The target was a UspA domain-containing protein.

Target sequence: MKRILIPVDGSRHAVHAVRAMLDARAYDPVERVELLTVQVPLQAGKIGRGLSQADIDAYHQEEGEAALRDASALLAEAGVAFGERIEIGAAAETIARVAAEIDADEIYMGTRGLGSVAALFLGSVATKVLHLTELPVTLVK

Starting minibinder sequence: MDPLEKALLKADERYEELIEKYKGEENPLFLFTIYLEPLDGKNVLRAIYHIIIPKGVIEEEMVIPY

Backbone model:
Amino acid sequence: MKRILIPVDGSRHAVHAVRAMLDARAYDPVERVELLTVQVPLQAGKIGRGLSQADIDAYHQEEGEAALRDASALLAEAGVAFGERIEIGAAAETIARVAAEIDADEIYMGTRGLGSVAALFLGSVATKVLHLTELPVTLVK
Amino acid sequence: MDPLEKALLKADERYEELIEKYKGEENPLFLFTIYLEPLDGKNVLRAIYHIIIPKGVIEEEMVIPY
Repeated sequence: MKRILIPVDGSRHAVHAVRAMLDARAYDPVERVELLTVQVPLQAGKIGRGLSQADIDAYHQEEGEAALRDASALLAEAGVAFGERIEIGAAAETIARVAAEIDADEIYMGTRGLGSVAALFLGSVATKVLHLTELPVTLVK
Repeated sequence: MDPLEKALLKADERYEELIEKYKGEENPLFLFTIYLEPLDGKNVLRAIYHIIIPKGVIEEEMVIPY
């Protein structure tokens, strides 16, 4: 029984990775999933001087909830045990850290999410994650 | 080019070959799993391919030094 971390960014590529995991579970049983979205820190100086820390926190919460919404709905419809996590920081480093924190057995990632390069099979985040973890990473096209 | 990226492109080439070989099967599912490990003092990429079709699961493995 596997514990799986699936980073999501609200894109169709992240949702496709969740669907692939769900389809594969008949052959590789899943104990639980952790959905993780990593938000880029909101730069208060670029947006204006009137933002409080509470405004910044609410922004990240709302953006994180949006990024999780479709993937969470799929897992709920499939009846898979899952948790949700919203983090703020650098994507690859956060993915590797959270995978260790939850004792994940595997990471599922879409290959065409944010930062993808057409000449490369992987996005820059997935390549950095591979440098940062010893866990198996399953890539979904 | 980053050596890991070179190894990943080689592993992806095999993955595309497997997709082409089995695309005629009924409702195939292709999984491409990668992990990095040391082997005899070298860094290696281990690629595991699963092709899931109604008649069973086909597994192939490729080890690429980088």

All structures and outcomes described here were computed predictions, and no affinity was measured.

The L29V change, in the binder's first strand, was predicted to leave binding about the same. Leucine had rested against target helix residues D23 and A24, whereas the shorter valine reached only D23. Binder I52 picked up A24, which may have compensated, although binder L8 and D12 lost packing with target L122 and F121. The starting design remained the parent.

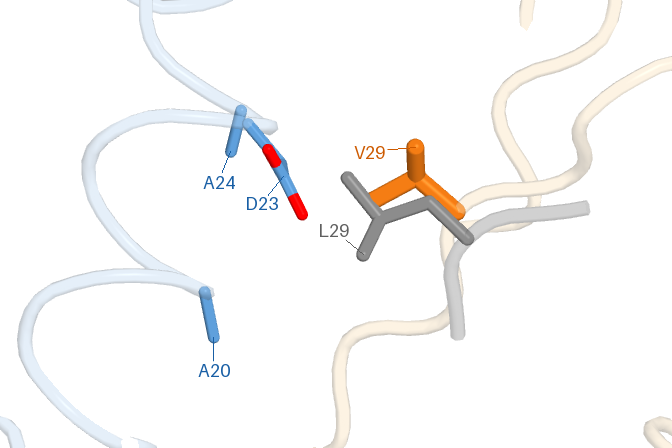
L29V beside target A20, D23 and A24, with the old side chain in gray, the new one in orange and target residues in blue. Throughout, dashed lines are the polar contacts of just the one model drawn; the description keeps to bonds found in a majority of the models.

T33L, on the same strand, was predicted to impair binding. Threonine had hydrogen-bonded to target T138 and packed against P136, while leucine only grazed these residues and target E106 and V137. A small hydroxyl-bearing side chain probably suited this partly polar site better, and T33 was kept.

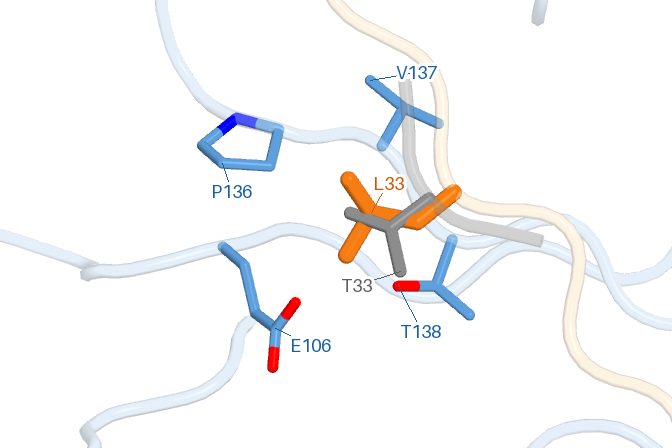
T33L with target E106, P136, V137 and T138.

The Y35E mutant was expected neither to help nor to hurt binding. Glutamate lay against target loop residue P136 as tyrosine had, suggesting that this strand position did not need a ring. Packing was gained elsewhere, including binder L4 against target L130, while binder T33 lost P136. The change was not carried forward.

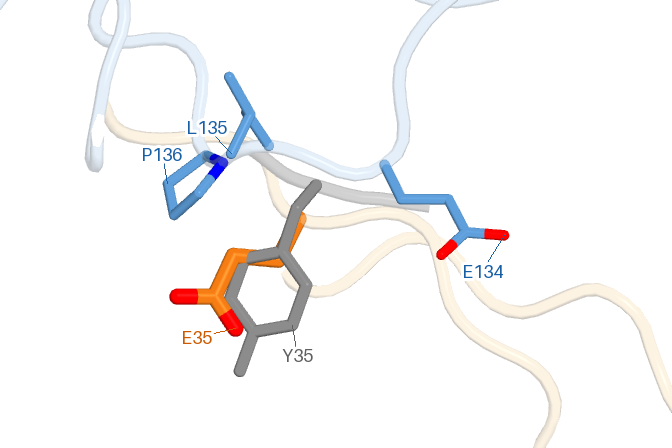
Y35E with target E134, L135 and P136.

In the binder's first helix, D12M made little difference to predicted binding. Methionine preserved the contact with target F121 but could not form aspartate's salt bridge to target K141, and binder E16 lost its bridge to that lysine too. These charge pairs therefore appeared dispensable here. The parent was unchanged.

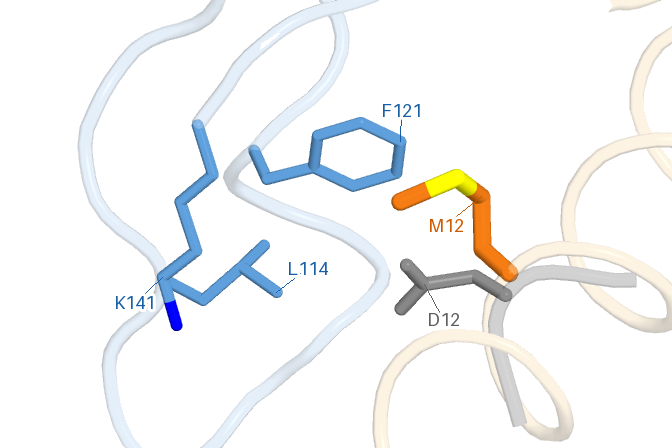
D12M with target L114, F121 and K141.

I34V, in the first strand, was predicted to improve binding. Valine kept the backbone hydrogen bond to target V137 and the packing against L130, but gave up contact with L139. Binder L8 gained target T127, and binder D12 lost F121. The smaller side chain may have let the binder settle more comfortably against the target's helix and strand. This mutant became the parent.

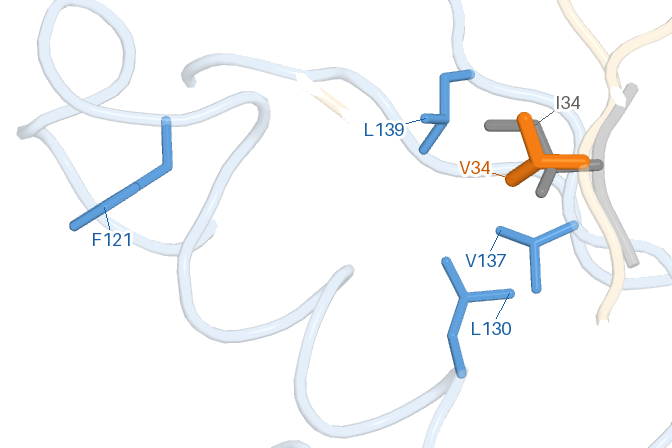
I34V with target F121, L130, V137 and L139.

Near the start of the first helix, L4Q was expected to hurt binding. Leucine had lain against target T127 and H131. Glutamine stayed on H131 and added a hydrogen bond to it, but both it and binder L8 lost T127. The polar bond apparently did not repay the lost nonpolar packing, and L4 was retained.

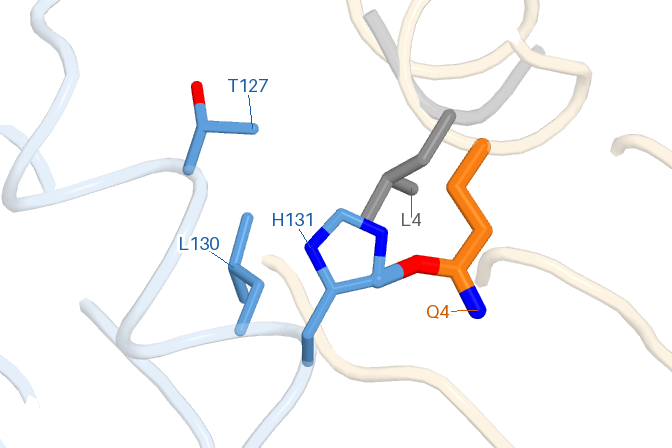
L4Q with target T127, L130 and H131.

The V34W change was predicted to impair binding severely. Tryptophan maintained valine's backbone bond to target V137 and its contact with L130, and added packing against L122 and V137. Despite these additions, the large ring probably crowded a site where even isoleucine had fared worse than valine. The parent kept V34.

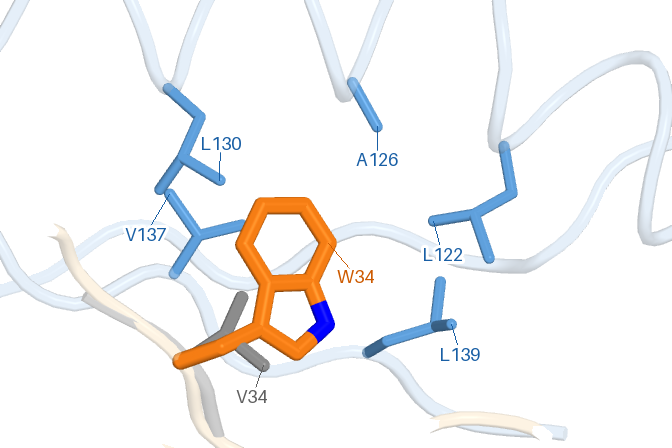
V34W with target L122, A126, L130, V137 and L139.

With Y35L, predicted binding was essentially unaltered. Leucine took over tyrosine's contact with target P136, and no other contacts shifted. Aromatic, acidic and aliphatic side chains had thus behaved alike at this strand position, so it appeared permissive. Tyrosine stayed.

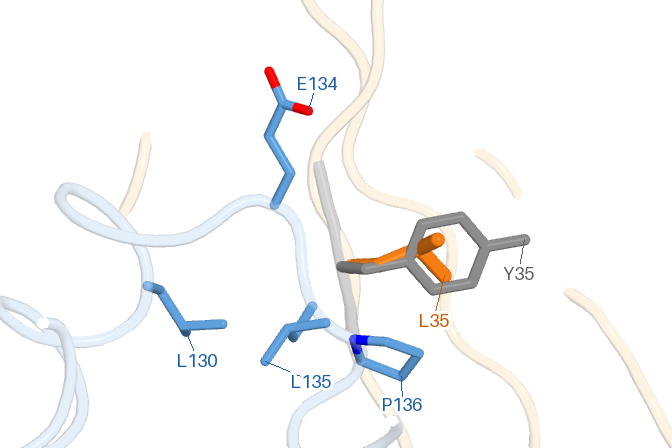
Y35L with target L130, E134, L135 and P136.

The helix change D12I was expected to hurt binding. It exchanged the salt bridge to target K141 for packing against V117, A118 and F121, while binder L8 lost target T127. Since methionine had been tolerated in the earlier parent, loss of charge alone was an unlikely cause. Isoleucine's branched shape may instead have shifted the helix, and the change was dropped.

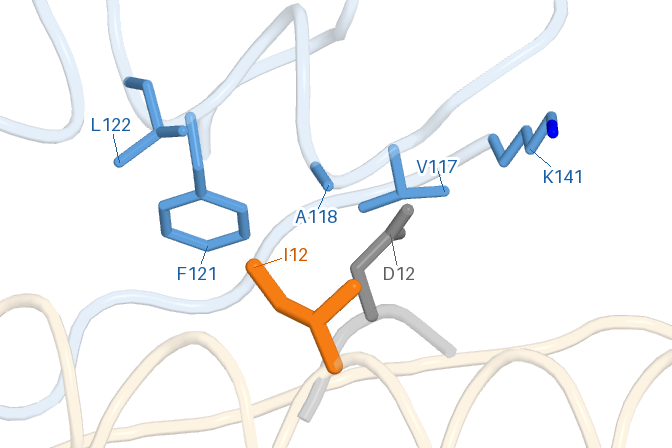
D12I with target V117, A118, F121, L122 and K141.

L36F, further along the first strand, was predicted to impair binding. Leucine had only brushed target L130, and phenylalanine made similarly faint contact with target E134. Binder L8 again lost target T127. The ring seemed to add bulk without finding a surface to rest on, and the parent stood.

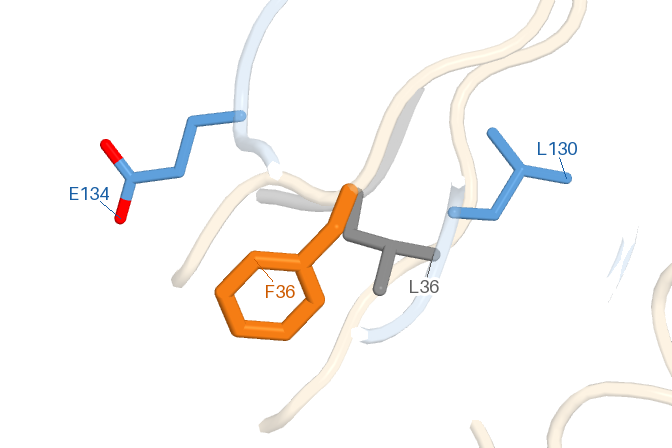
L36F with target L130 and E134.

At the same position, L36I was expected to help binding. In place of leucine's marginal contact with target L130, isoleucine packed against target loop residue E134. Side chains branched at the beta carbon generally favor strands, which may also have set it apart from leucine and phenylalanine. L36I joined I34V in the new parent.

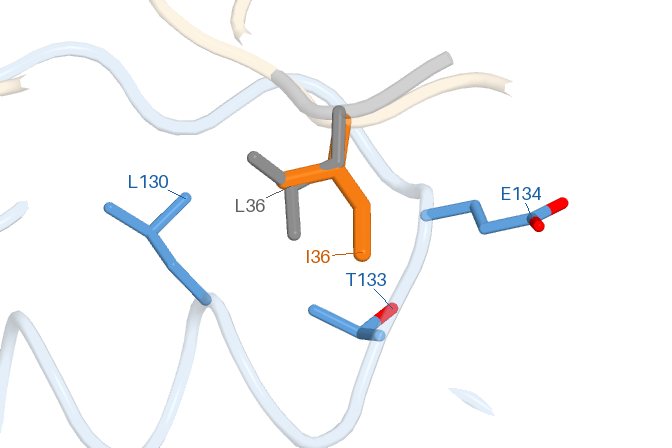
L36I with target L130, T133 and E134.

The first-strand change L31Y was predicted to impair binding. Leucine had sat just within reach of target A24, Y108 and T138. Tyrosine pressed more fully against A24 and T138, but binder L8 lost target T127. Accommodating the larger ring may have disturbed the fit elsewhere, and L31 was kept.

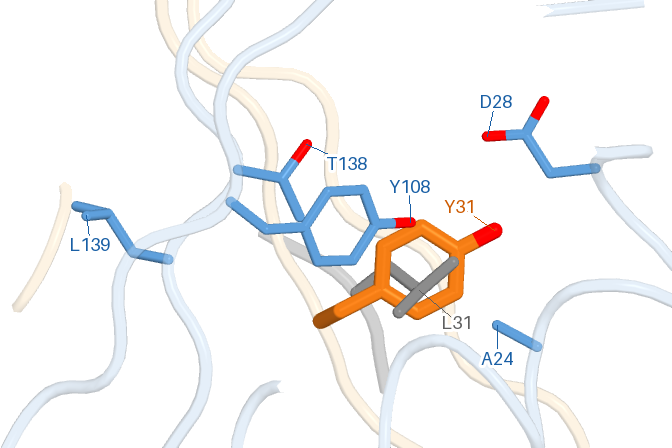
L31Y with target A24, D28, Y108, T138 and L139.

D12G had no appreciable effect on predicted binding. Glycine gave up the salt bridge to target K141 and scarcely reached V117. Meanwhile, binder E5 gained packing with target L122 and a hydrogen bond to the G123 backbone, and binder L8 met target F121. These gains may have offset the missing side chain, but the mutant did not replace the parent.

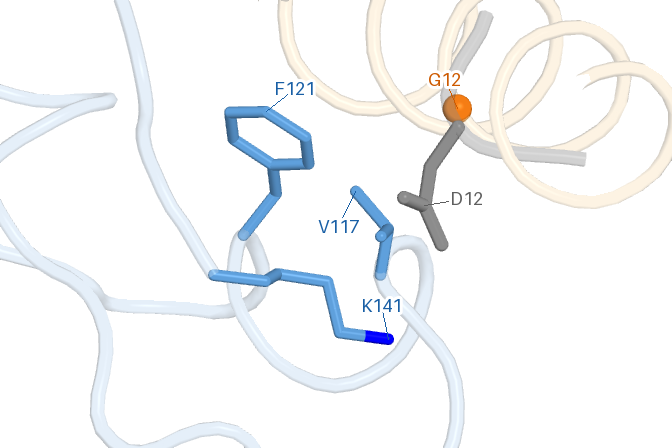
D12G with target V117, F121 and K141.

F32L, in the first strand, was predicted to improve binding. Leucine retained the backbone hydrogen bond to target L139 while losing phenylalanine's packing against it. New packing appeared between binder E16 and target K141, binder V34 and target V137, and binder I52 and target A24. Removing the ring plausibly allowed a closer fit across the interface, and this mutant became the parent.

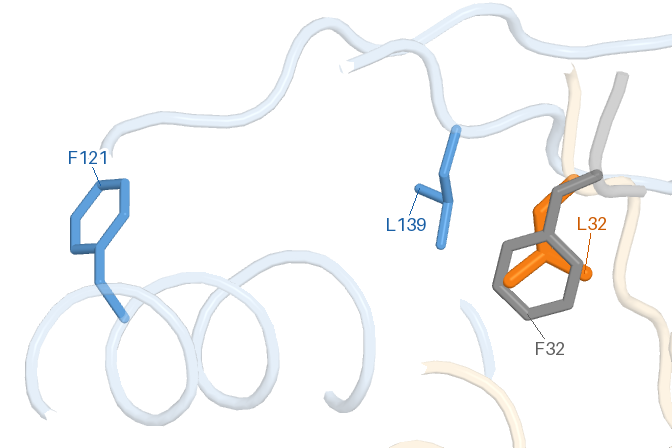
F32L with target F121 and L139.

The L4N change in the first helix was expected to hurt binding. Leucine had spanned target T127, L130 and H131, whereas asparagine packed against and hydrogen-bonded to H131 alone. Binder D2 also lost its hydrogen bond to that histidine. As with glutamine, an amide seemed a poor substitute for broad hydrophobic contact, and leucine stayed.

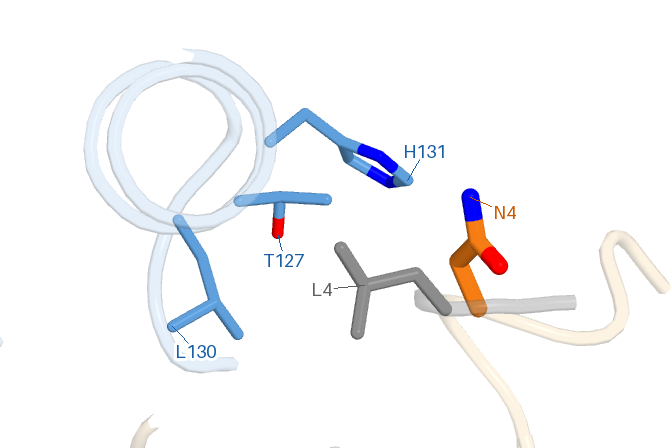
L4N with target T127, L130 and H131.

L32I was predicted to impair binding. Isoleucine kept the backbone bond to target L139 and added packing against it, and binder I36 gained target L130. However, binder Y15 lost its hydrogen bond to the L139 backbone, and binder E16 lost its packing against target K141. Both residues that packed against L139 from this position had fared worse than leucine, hinting that pressure there held the binder helix away. The change was not kept.

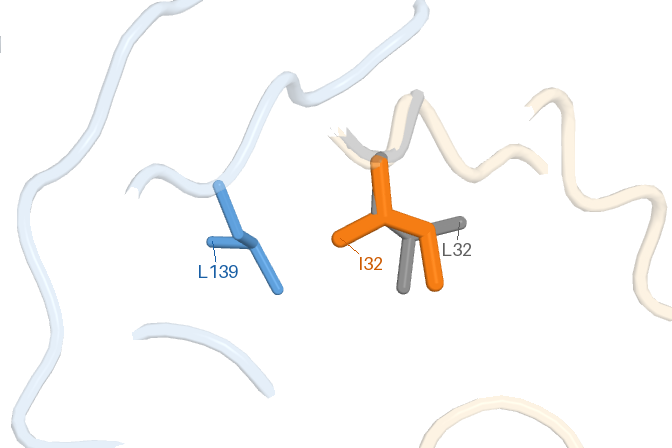
L32I with target L139.

The best design combined F32L, I34V and L36I. It was predicted to bind far better than the starting design, and its interface was modelled with confidence.

Final sequence: MDPLEKALLKADERYEELIEKYKGEENPLFLLTVYIEPLDGKNVLRAIYHIIIPKGVIEEEMVIPY

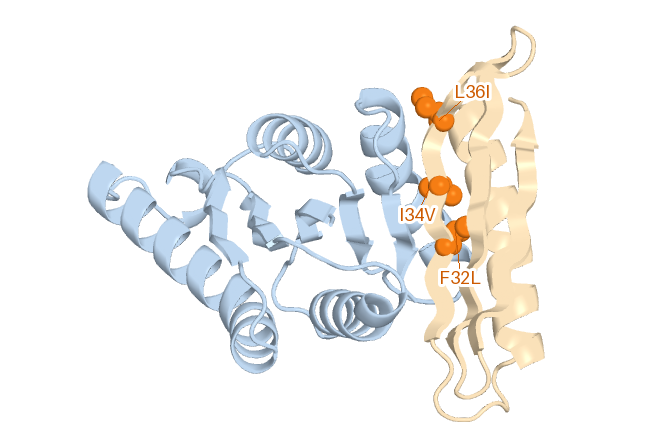
The final complex, with the target in pale blue, the binder in pale orange and the side chains that differ from the start as orange spheres.

Overall, the predictions favored a binder strand paired with the target's strand, through backbone hydrogen bonds from binder positions 32 and 34 to target L139 and V137. Modest side chains served this strand best: leucine at 31 and 32, threonine at 33 to bond with target T138, valine at 34 against target L130, and isoleucine at 36. On the binder helix, they favored leucine at 4, covering target T127, L130 and H131. Binder L8 against target L130, Y15 and E16 around target K141, and I52 and V57 against target Y27 also formed part of the modelled interface, but were not varied.

Binder positions 29 and 35 tolerated the changes tried, and position 12 accepted methionine or glycine but not isoleucine. The predictions disfavored amides at 4, isoleucine at 32, leucine at 33, and aromatic rings at 31, 32, 36 and especially 34, even where these added contacts.